The target was a phage tail assembly protein from Pseudomonas.

Target sequence: MPSWLSVTTDQAVVTLTCPSEINGVSVDKLPLRSPTVGDVRAANRDAAGDAEQRELVLFASLAGAPIADLEGLKLVDFNRLQAGYFRMDQDDGI

Starting nanobody, numbered sequentially along the chain: QVQLQESGGGLVQAGGSLRLSCAASGHTSSIKVMGWFRQAPGKEREFVGAILWSDGYSSYADSVKDRFTISRDNAKNTVYLEMNNLKPEDTAVYYCAALKHLAFGIRSPSDYDYWGQGTQVTVSS

Co-folded model of the target and the binder:
């Protein structure tokens, strides 16, 4: 587990490389809650077939923040969110 | 557009090892996850494992955990599947696949955007 990432059954908490404004507040950590099937389906509908938009809609919902705030993150910090999301996808049953 | 090419398949004895490669070409900067799947005769394509391109973290199906390892070479846009302690039930066509966005699960074949043509692995006793 990277030092900047904490993953539980309920969420992934990402430490940002640089503080960012989320919901009007400067934060140095950003929690993503664990997605539900409903979250994924809602993001899929809202994105209208655009996979990049779908990812942004989903991550914004999981962070409890507007899409514009996620678009304001440094790319390295967005990659950290992706790493947290990837680890929360823990269904490795066959 | 992304093109994926598997190589390294073949015939190997039970207990043996084999390394598969998947070379990516084209618009490779869009790739976020590389996955390995396999399809045995008469069965559906099943998840083997996946690797996150940005940090190299990998996840595996329970059936291959501790025997298979996925690694990457970002300079060559290539991922590898190292298969150890092979068993006859590992016999299948092995596919690599690429996923551009993480809004879907990594284990479902229908969610992946690009696919290779597959390489045959046959494990004899």
């Amino acid at each position: 587990m990277p030092s900047w990432l904490s993953v539980t059954t309920d969420q992934a908490v990402v430490t940002l490389t640089c503080p960012s404004e989320i919901n009007g507040v400067s934060v140095d950590k950003l929690p993503l809650r664990s997605p539900t099937v409903g979250d994924v389906r809602a993001a899929n509908r809202d994105a209208a077939g655009d996979a990049e938009q779908r990812e942004l809609v989903l991550f914004a919902s999981l962070a409890g923040a507007p899409i514009a705030d996620l678009e304001g993150l440094k790319l390295v910090d967005f990659n950290r969110l992706q790493a947290g999301y990837f680890r929360m996808d823990q269904d490795d049953g066959i | 557009q992304v093109q994926l090419q598997e190589s390294g398949g073949g015939l190997v004895q039970a207990g043996g090892s084999l390394r598969l490669s998947c070379a990516a070409s084209g618009h490779t900067s869009s790739i976020k996850v590389m996955g390995w799947f396999r399809q045995a005769p008469g069965k559906e394509r099943e998840f083997v494992g996946a690797i996150l391109w940005s940090d190299g973290y990998s996840s595996y199906a329970d059936s291959v955990k501790d025997r298979f390892t996925i690694s990457r070479d970002n300079a060559k846009n290539t991922v590898y599947l190292e298969m150890n302690n092979l068993k006859p039930e590992d016999t299948a066509v092995y596919y690599c696949a690429a996923l551009k966005h993480l809004a879907f699960g990594i284990r479902s074949p229908s969610d992946y955007d690009y696919w290779g043509q597959g390489t045959q692995v046959t494990v004899s006793s």

All structures were computed, and every statement about binding was inferred from them rather than measured.

## Mutant 1: position 55

Per the model, p.Asp55Glu probably lowered affinity for the target. In the binder's CDR2, Asp55 had formed a salt bridge with target Arg87. Glutamate kept the charge and added a methylene, but the mutant could not be placed reliably, so the cause remained unclear. The starting design stayed as the template, the best design so far.

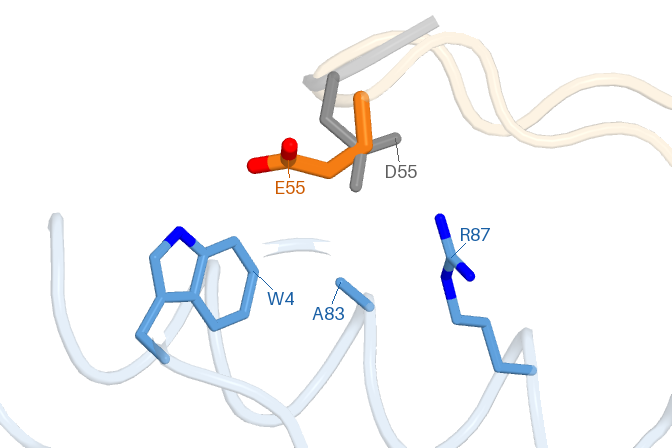
The p.Asp55Glu site, with the old side chain in gray, the new one in orange, and target Trp4, Ala83 and Arg87 in blue. The close-ups each come from a single predicted structure, whose polar contacts are dashed; only those that persist from model to model count as bonds in the text.

## Mutant 2: positions 105 and 106

If tested, p.Gly105Ser + p.Ile106Thr was expected to come out ahead of the template. In CDR3, Ser105 only grazed target Asp89, as glycine had. Thr106 kept isoleucine's packing against target Phe86 and its backbone hydrogen bond to Asp89, while adding hydrogen bonds to Asp89 and Gln90. Binder Tyr57 and Ser59 also gained hydrogen bonds to target Asp92. A small polar residue plausibly suited this polar patch, although neither substitution was isolated. Both entered the template.

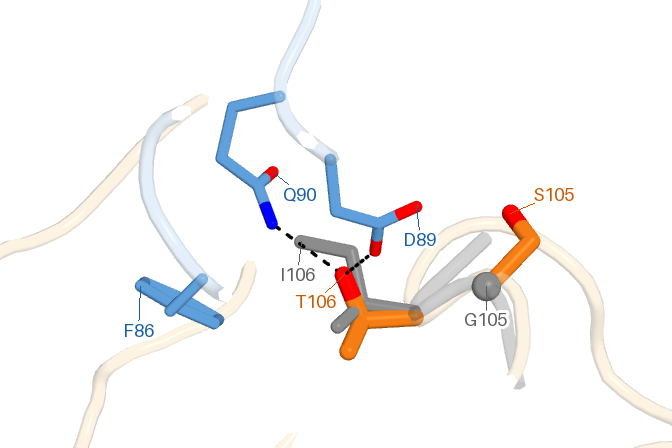
The p.Gly105Ser + p.Ile106Thr sites with target Phe86, Asp89 and Gln90.

## Mutant 3: position 52

The p.Leu52Val mutant was predicted to bind far less strongly. Leu52 in CDR2 had rested against target Ala83 and Phe86, and with valine no dependable complex emerged. The shorter side chain perhaps failed to reach this hydrophobic helix surface. Leucine was retained.

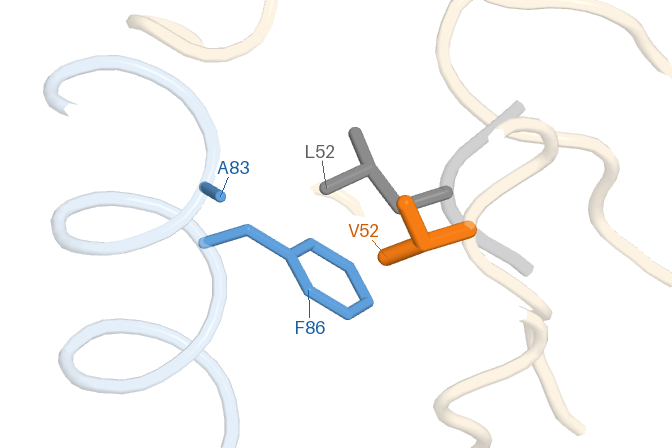
The p.Leu52Val site with target Ala83 and Phe86.

## Mutant 4: position 59

Computed affinity following p.Ser59Asp turned out lower. Binder Ser59 had hydrogen-bonded to target Gln90 and Asp92, whereas aspartate found no lasting contact. The hydrogen bonds from binder Tyr57 to Asp92 and binder Arg107 to Gln90 also disappeared. Repulsion between neighbouring carboxylates was a likely cause, and serine stayed.

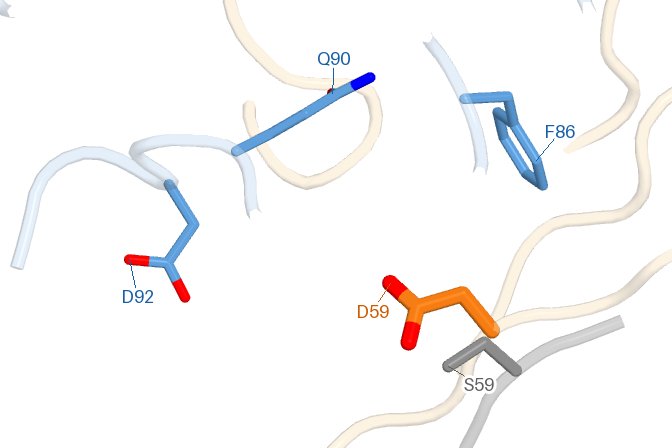
The p.Ser59Asp site with target Phe86, Gln90 and Asp92.

## Mutant 5: position 104

The change was p.Phe104Tyr, and the binder's predicted hold was neither tighter nor looser. Phe104 in CDR3 had lain against target Val40, Asn44 and Arg54. Tyrosine kept the Val40 and Arg54 contacts and exchanged packing against Asn44 for a hydrogen bond, apparently an even trade. The template was unchanged.

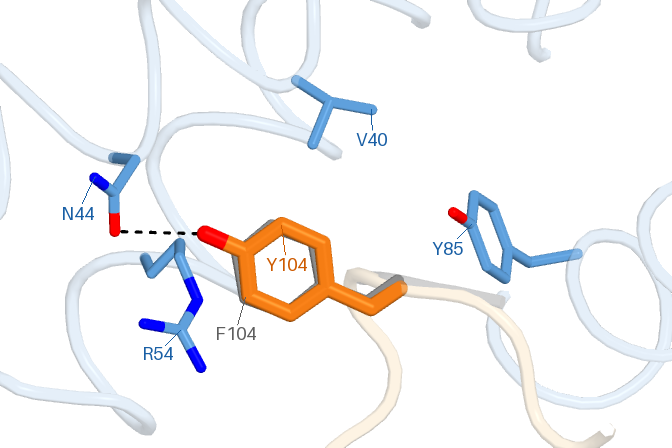
The p.Phe104Tyr site with target Val40, Asn44, Arg54 and Tyr85.

## Mutant 6: position 105

Swapping in p.Ser105Tyr left an about equally good binder in the model. Serine and tyrosine both merely brushed target Asp89, which suggested that this side chain had room to grow but little to grip. The substitution was not kept.

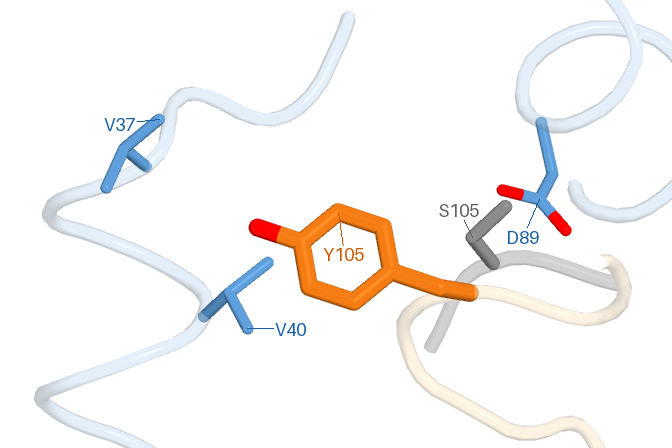
The p.Ser105Tyr site with target Val37, Val40 and Asp89.

## Mutant 7: positions 51 and 105

According to the model, p.Ile51Asn + p.Ser105Ile probably reduced affinity. Before and after, binder position 51 hardly met target Phe86 and position 105 hardly met target Asp89. Binder Tyr57 lost its hydrogen bond to target Asp92, but the direct contacts explained little, and neither substitution could be singled out. Both were dropped.

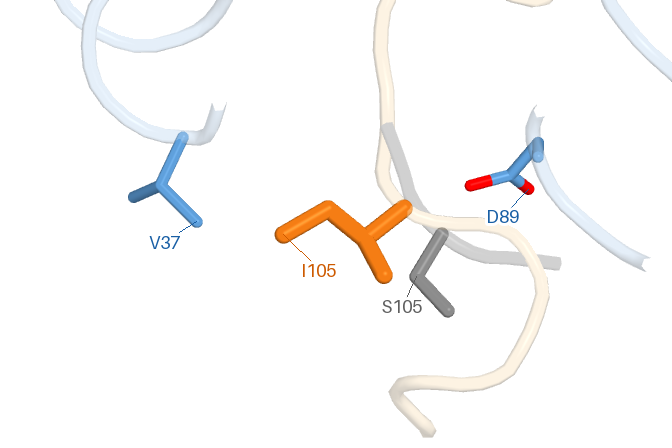
The p.Ser105Ile site with target Val37 and Asp89.

## Mutant 8: position 52

In a test, p.Leu52Arg would have been expected to fall far behind the template. Leucine had covered target Ala83 and Phe86, while arginine yielded no trustworthy binding geometry. Burying a charge against nonpolar groups is costly, which may have been the problem. Leucine again stayed.

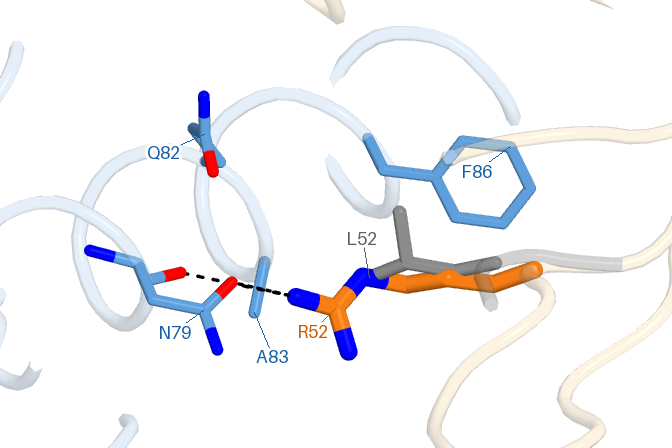
The p.Leu52Arg site with target Asn79, Gln82, Ala83 and Phe86.

## Mutant 9: position 50

The p.Ala50Gln mutant bound far less strongly in the prediction. Ala50 in CDR2 had lightly touched target Phe86, whereas glutamine packed against it and hydrogen-bonded to target Gln90. However, binder Ser59 lost its hydrogen bond to target Asp92, and binder Arg107 lost its hydrogen bond to Gln90 and its salt bridge to Asp92. The larger residue seemed to gain contacts at its neighbours' expense, and it was discarded.

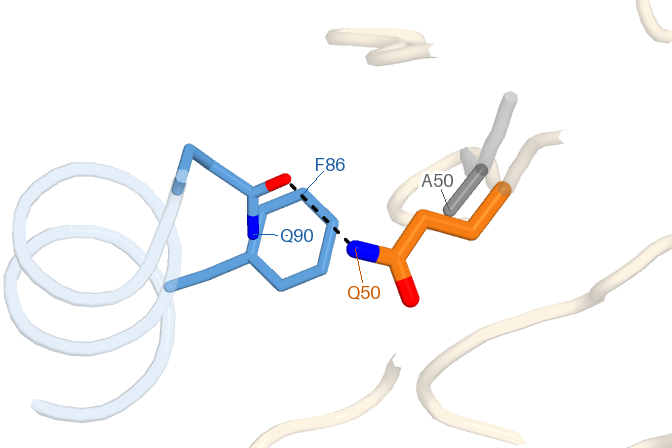
The p.Ala50Gln site with target Phe86 and Gln90.

## Mutant 10: position 52

Predicted affinity following p.Leu52Phe turned out higher. Phenylalanine preserved leucine's contacts with target Ala83 and Phe86 and extended to Gln82. Binder Lys32 also gained packing and a hydrogen bond with Gln82, although binder Ala103 lost its packing against target Glu55. Together with the valine and arginine results, this suggested a preference for a large, nonpolar side chain. Phe52 joined the template.

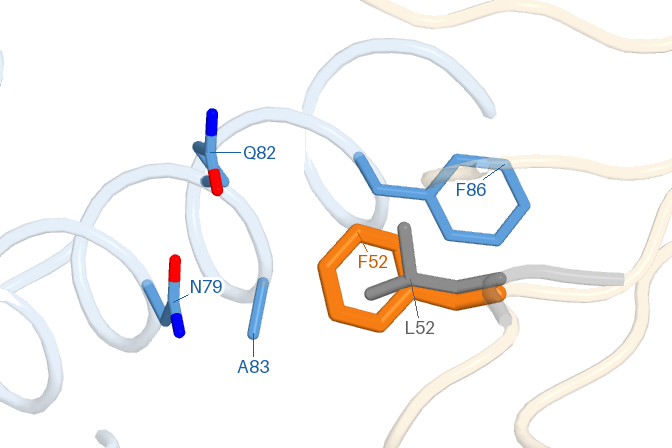
The p.Leu52Phe site with target Asn79, Gln82, Ala83 and Phe86.

## Mutant 11: position 104

With p.Phe104Gly, the modelled hold on the target became tighter. The ring's contacts with target Val40, Asn44 and Arg54 gave way to a backbone hydrogen bond to target Tyr85, and binder Leu102 now reached target Phe59. Glycine may have let CDR3 settle in a way that neither aromatic residue allowed. Gly104 was carried forward.

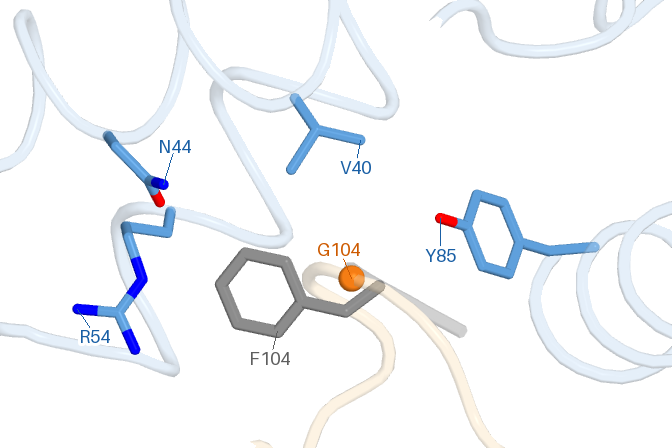
The p.Phe104Gly site with target Val40, Asn44, Arg54 and Tyr85.

## Mutant 12: position 55

Per the model, p.Asp55Glu probably did not alter the affinity of this template. Glutamate maintained the salt bridge to target Arg87 and added packing against target Pro2. The same substitution had been unfavorable in the starting design, so its effect apparently depended on the surrounding interface. Asp55 was retained.

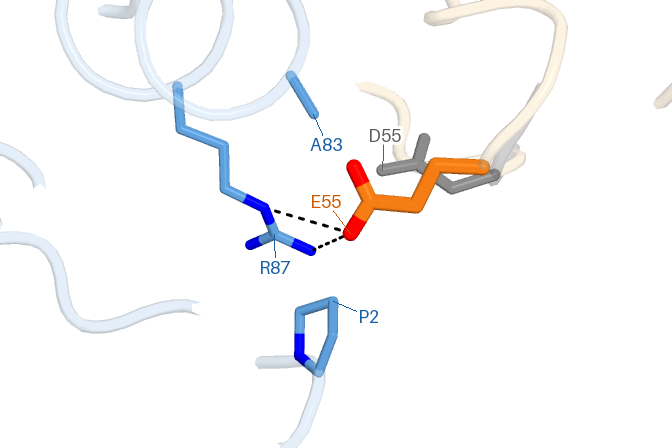
The p.Asp55Glu site with target Pro2, Ala83 and Arg87.

## Mutant 13: positions 102 and 106

If tested, p.Leu102Val + p.Thr106Lys was expected to finish far behind the template. Valine kept leucine's backbone hydrogen bond to target Glu55 and its packing with Phe59, Gln82 and Tyr85, but no longer reached Phe86. Lysine hydrogen-bonded to the backbone of target Phe86 and Asp89, while target Gln90 lost its hydrogen bonds to binder positions 59, 106 and 107. Either substitution could have been responsible, and neither was kept.

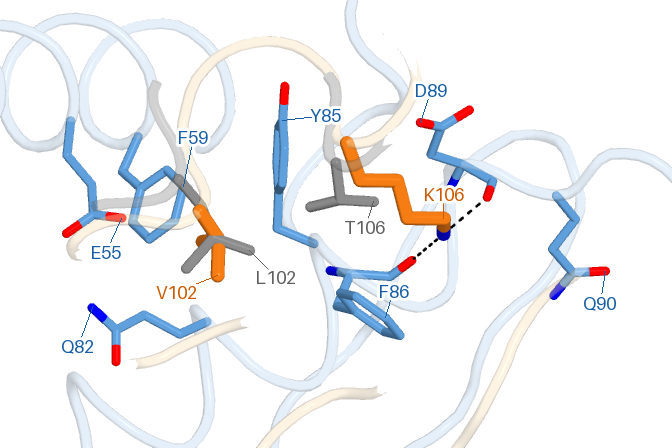
The p.Leu102Val + p.Thr106Lys sites with target Glu55, Phe59, Gln82, Tyr85, Phe86, Asp89 and Gln90.

## Mutant 14: position 106

The p.Thr106Arg mutant was computed to bind much less strongly. Arginine formed a salt bridge with target Asp89 but gave up threonine's hydrogen bond to Gln90. Binder Ser59 also let go of Gln90, and binder Ser54 lost its hydrogen bond to target Asn79. Charge pairing apparently could not compensate for the disturbance caused by a long side chain. Threonine stayed.

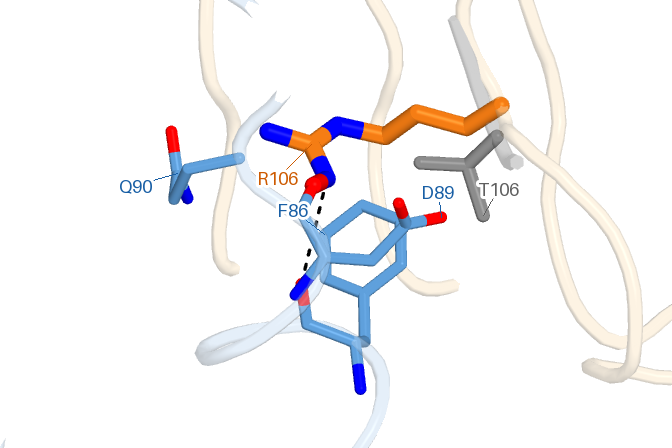
The p.Thr106Arg site with target Phe86, Asp89 and Gln90.

## Mutant 15: position 102

Modelled affinity following p.Leu102Tyr turned out far lower. Leucine had nestled among target Phe59, Gln82, Tyr85 and Phe86. Tyrosine added packing against target Glu55 and a hydrogen bond to the Gln82 backbone but, like valine, lost Phe86. This largely aromatic pocket seemed to fit leucine's shape better, and the template kept it.

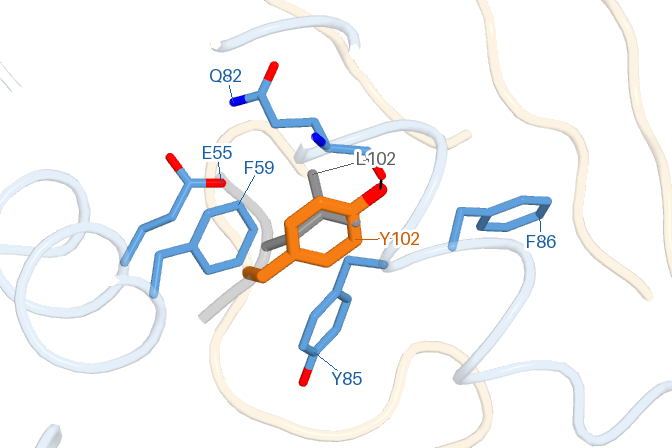
The p.Leu102Tyr site with target Glu55, Phe59, Gln82, Tyr85 and Phe86.

## Mutant 16: positions 59 and 111

The change was p.Ser59Gly + p.Asp111Glu, and the predicted hold was tighter. In CDR3, Asp111 had lacked a stable partner, whereas the longer glutamate formed a salt bridge with target Arg54. Gly59 surrendered serine's packing and hydrogen bond with target Gln90. Binder Arg107 lost its bond there too, while binder Tyr57 gained packing against Gln90. The separate contributions were unknown, and both substitutions entered the template.

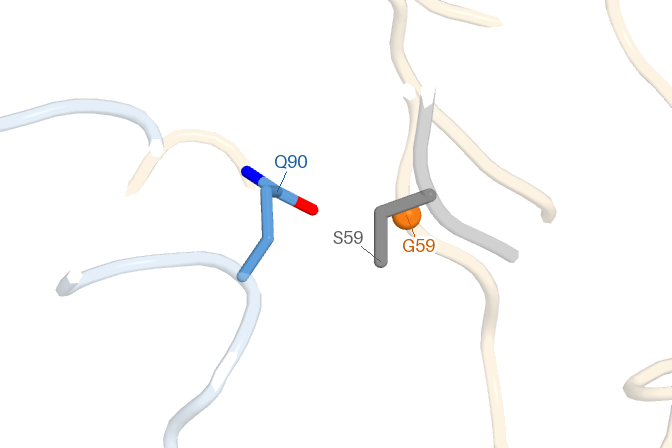
The p.Ser59Gly site with target Gln90.

## Mutant 17: position 33

Swapping in p.Val33Phe left a weaker binder in the prediction. Either CDR1 residue packed against target Phe86, but with phenylalanine, binder Lys32 lost its contacts with target Gln82 and binder Leu102 lost target Phe59. The bulky ring perhaps displaced its neighbours, outweighing a new hydrogen bond from binder Ser105 to target Asp89. Valine stayed.

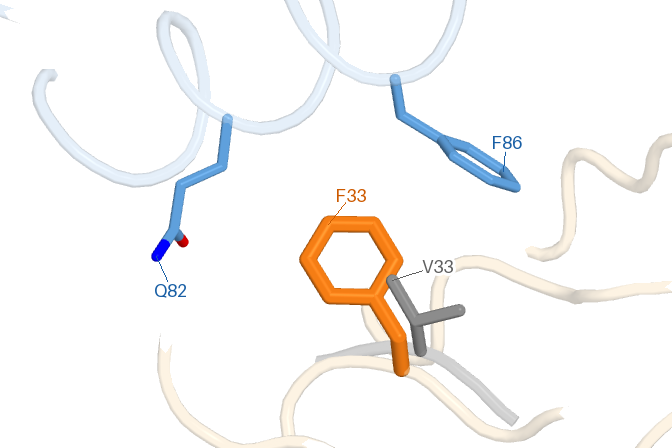
The p.Val33Phe site with target Gln82 and Phe86.

## Mutant 18: position 106

By the model's estimate, p.Thr106Pro probably left affinity unchanged. Proline still packed against target Phe86 and Asp89 but lacked threonine's hydrogen bonds. Binder Ser105 and Arg107 bonded to target Asp89 and Gln90 instead, possibly offsetting this and other losses, including the salt bridge from binder Glu111 to target Arg54. Compactness thus seemed more important here than the hydroxyl itself. The template kept Thr106.

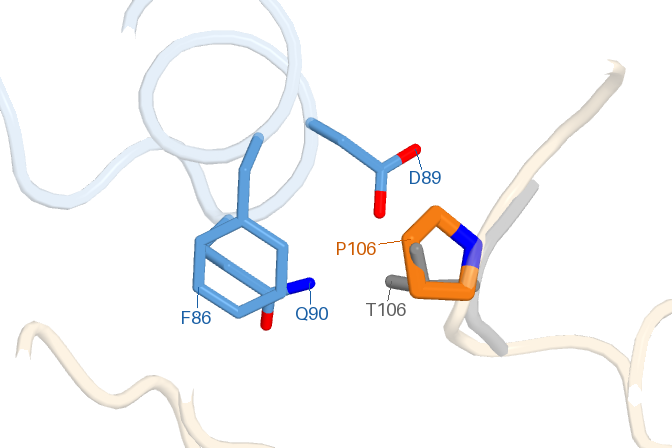
The p.Thr106Pro site with target Phe86, Asp89 and Gln90.

## Mutant 19: positions 102 and 104

If tested, p.Leu102Arg + p.Gly104Phe was expected to trail the template by a wide margin. Leu102 had filled the target's aromatic pocket and Gly104 had hydrogen-bonded to target Tyr85, but the mutant had no credible bound arrangement. A charge in the pocket and the restored ring might both have contributed. Neither was adopted.

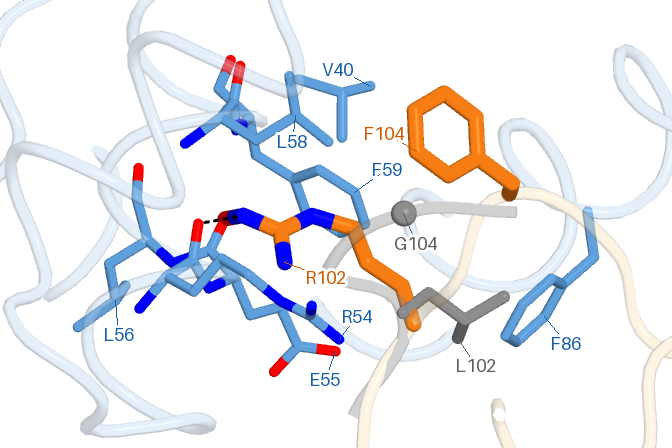
The p.Leu102Arg + p.Gly104Phe sites with target Val40, Arg54, Glu55, Leu56, Leu58, Phe59 and Phe86.

## What the predictions favored

The best design was mutant 16, which carried p.Leu52Phe + p.Ser59Gly + p.Phe104Gly + p.Gly105Ser + p.Ile106Thr + p.Asp111Glu. It was predicted to bind far better than the starting nanobody, through a confidently modelled interface.

Final sequence: QVQLQESGGGLVQAGGSLRLSCAASGHTSSIKVMGWFRQAPGKEREFVGAIFWSDGYSGYADSVKDRFTISRDNAKNTVYLEMNNLKPEDTAVYYCAALKHLAGSTRSPSEYDYWGQGTQVTVSS

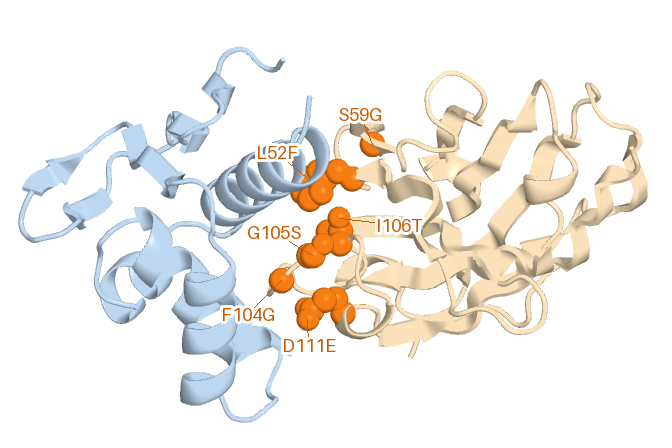
The whole final complex, with the target in pale blue, the binder in pale orange, and side chains that differ from the start as orange spheres.

The predictions favored a closely fitted hydrophobic surface around target Phe86, built from binder Val33, Ala50, Phe52, Tyr57, Leu102 and Thr106. Among the residues tried, position 52 did best with a large nonpolar ring, 102 with leucine, 33 and 50 with small side chains, and 106 with compact threonine or proline. Glycine was preferred at 104, where the backbone met target Tyr85, while 105 accepted serine or tyrosine.

Polar contacts surrounded this core: binder Lys32, Ser54, Asp55, His101 and Glu111 paired with target Gln82, Asn79, Arg87, Glu55 and Arg54, respectively. The predictions disfavored a shorter or charged residue at binder position 52, added bulk at 33 or 50, an acid at 59, a long basic side chain at 106, and every mutant that replaced Leu102. A new hydrogen bond or salt bridge often brought no predicted benefit when neighbouring contacts were lost along with it.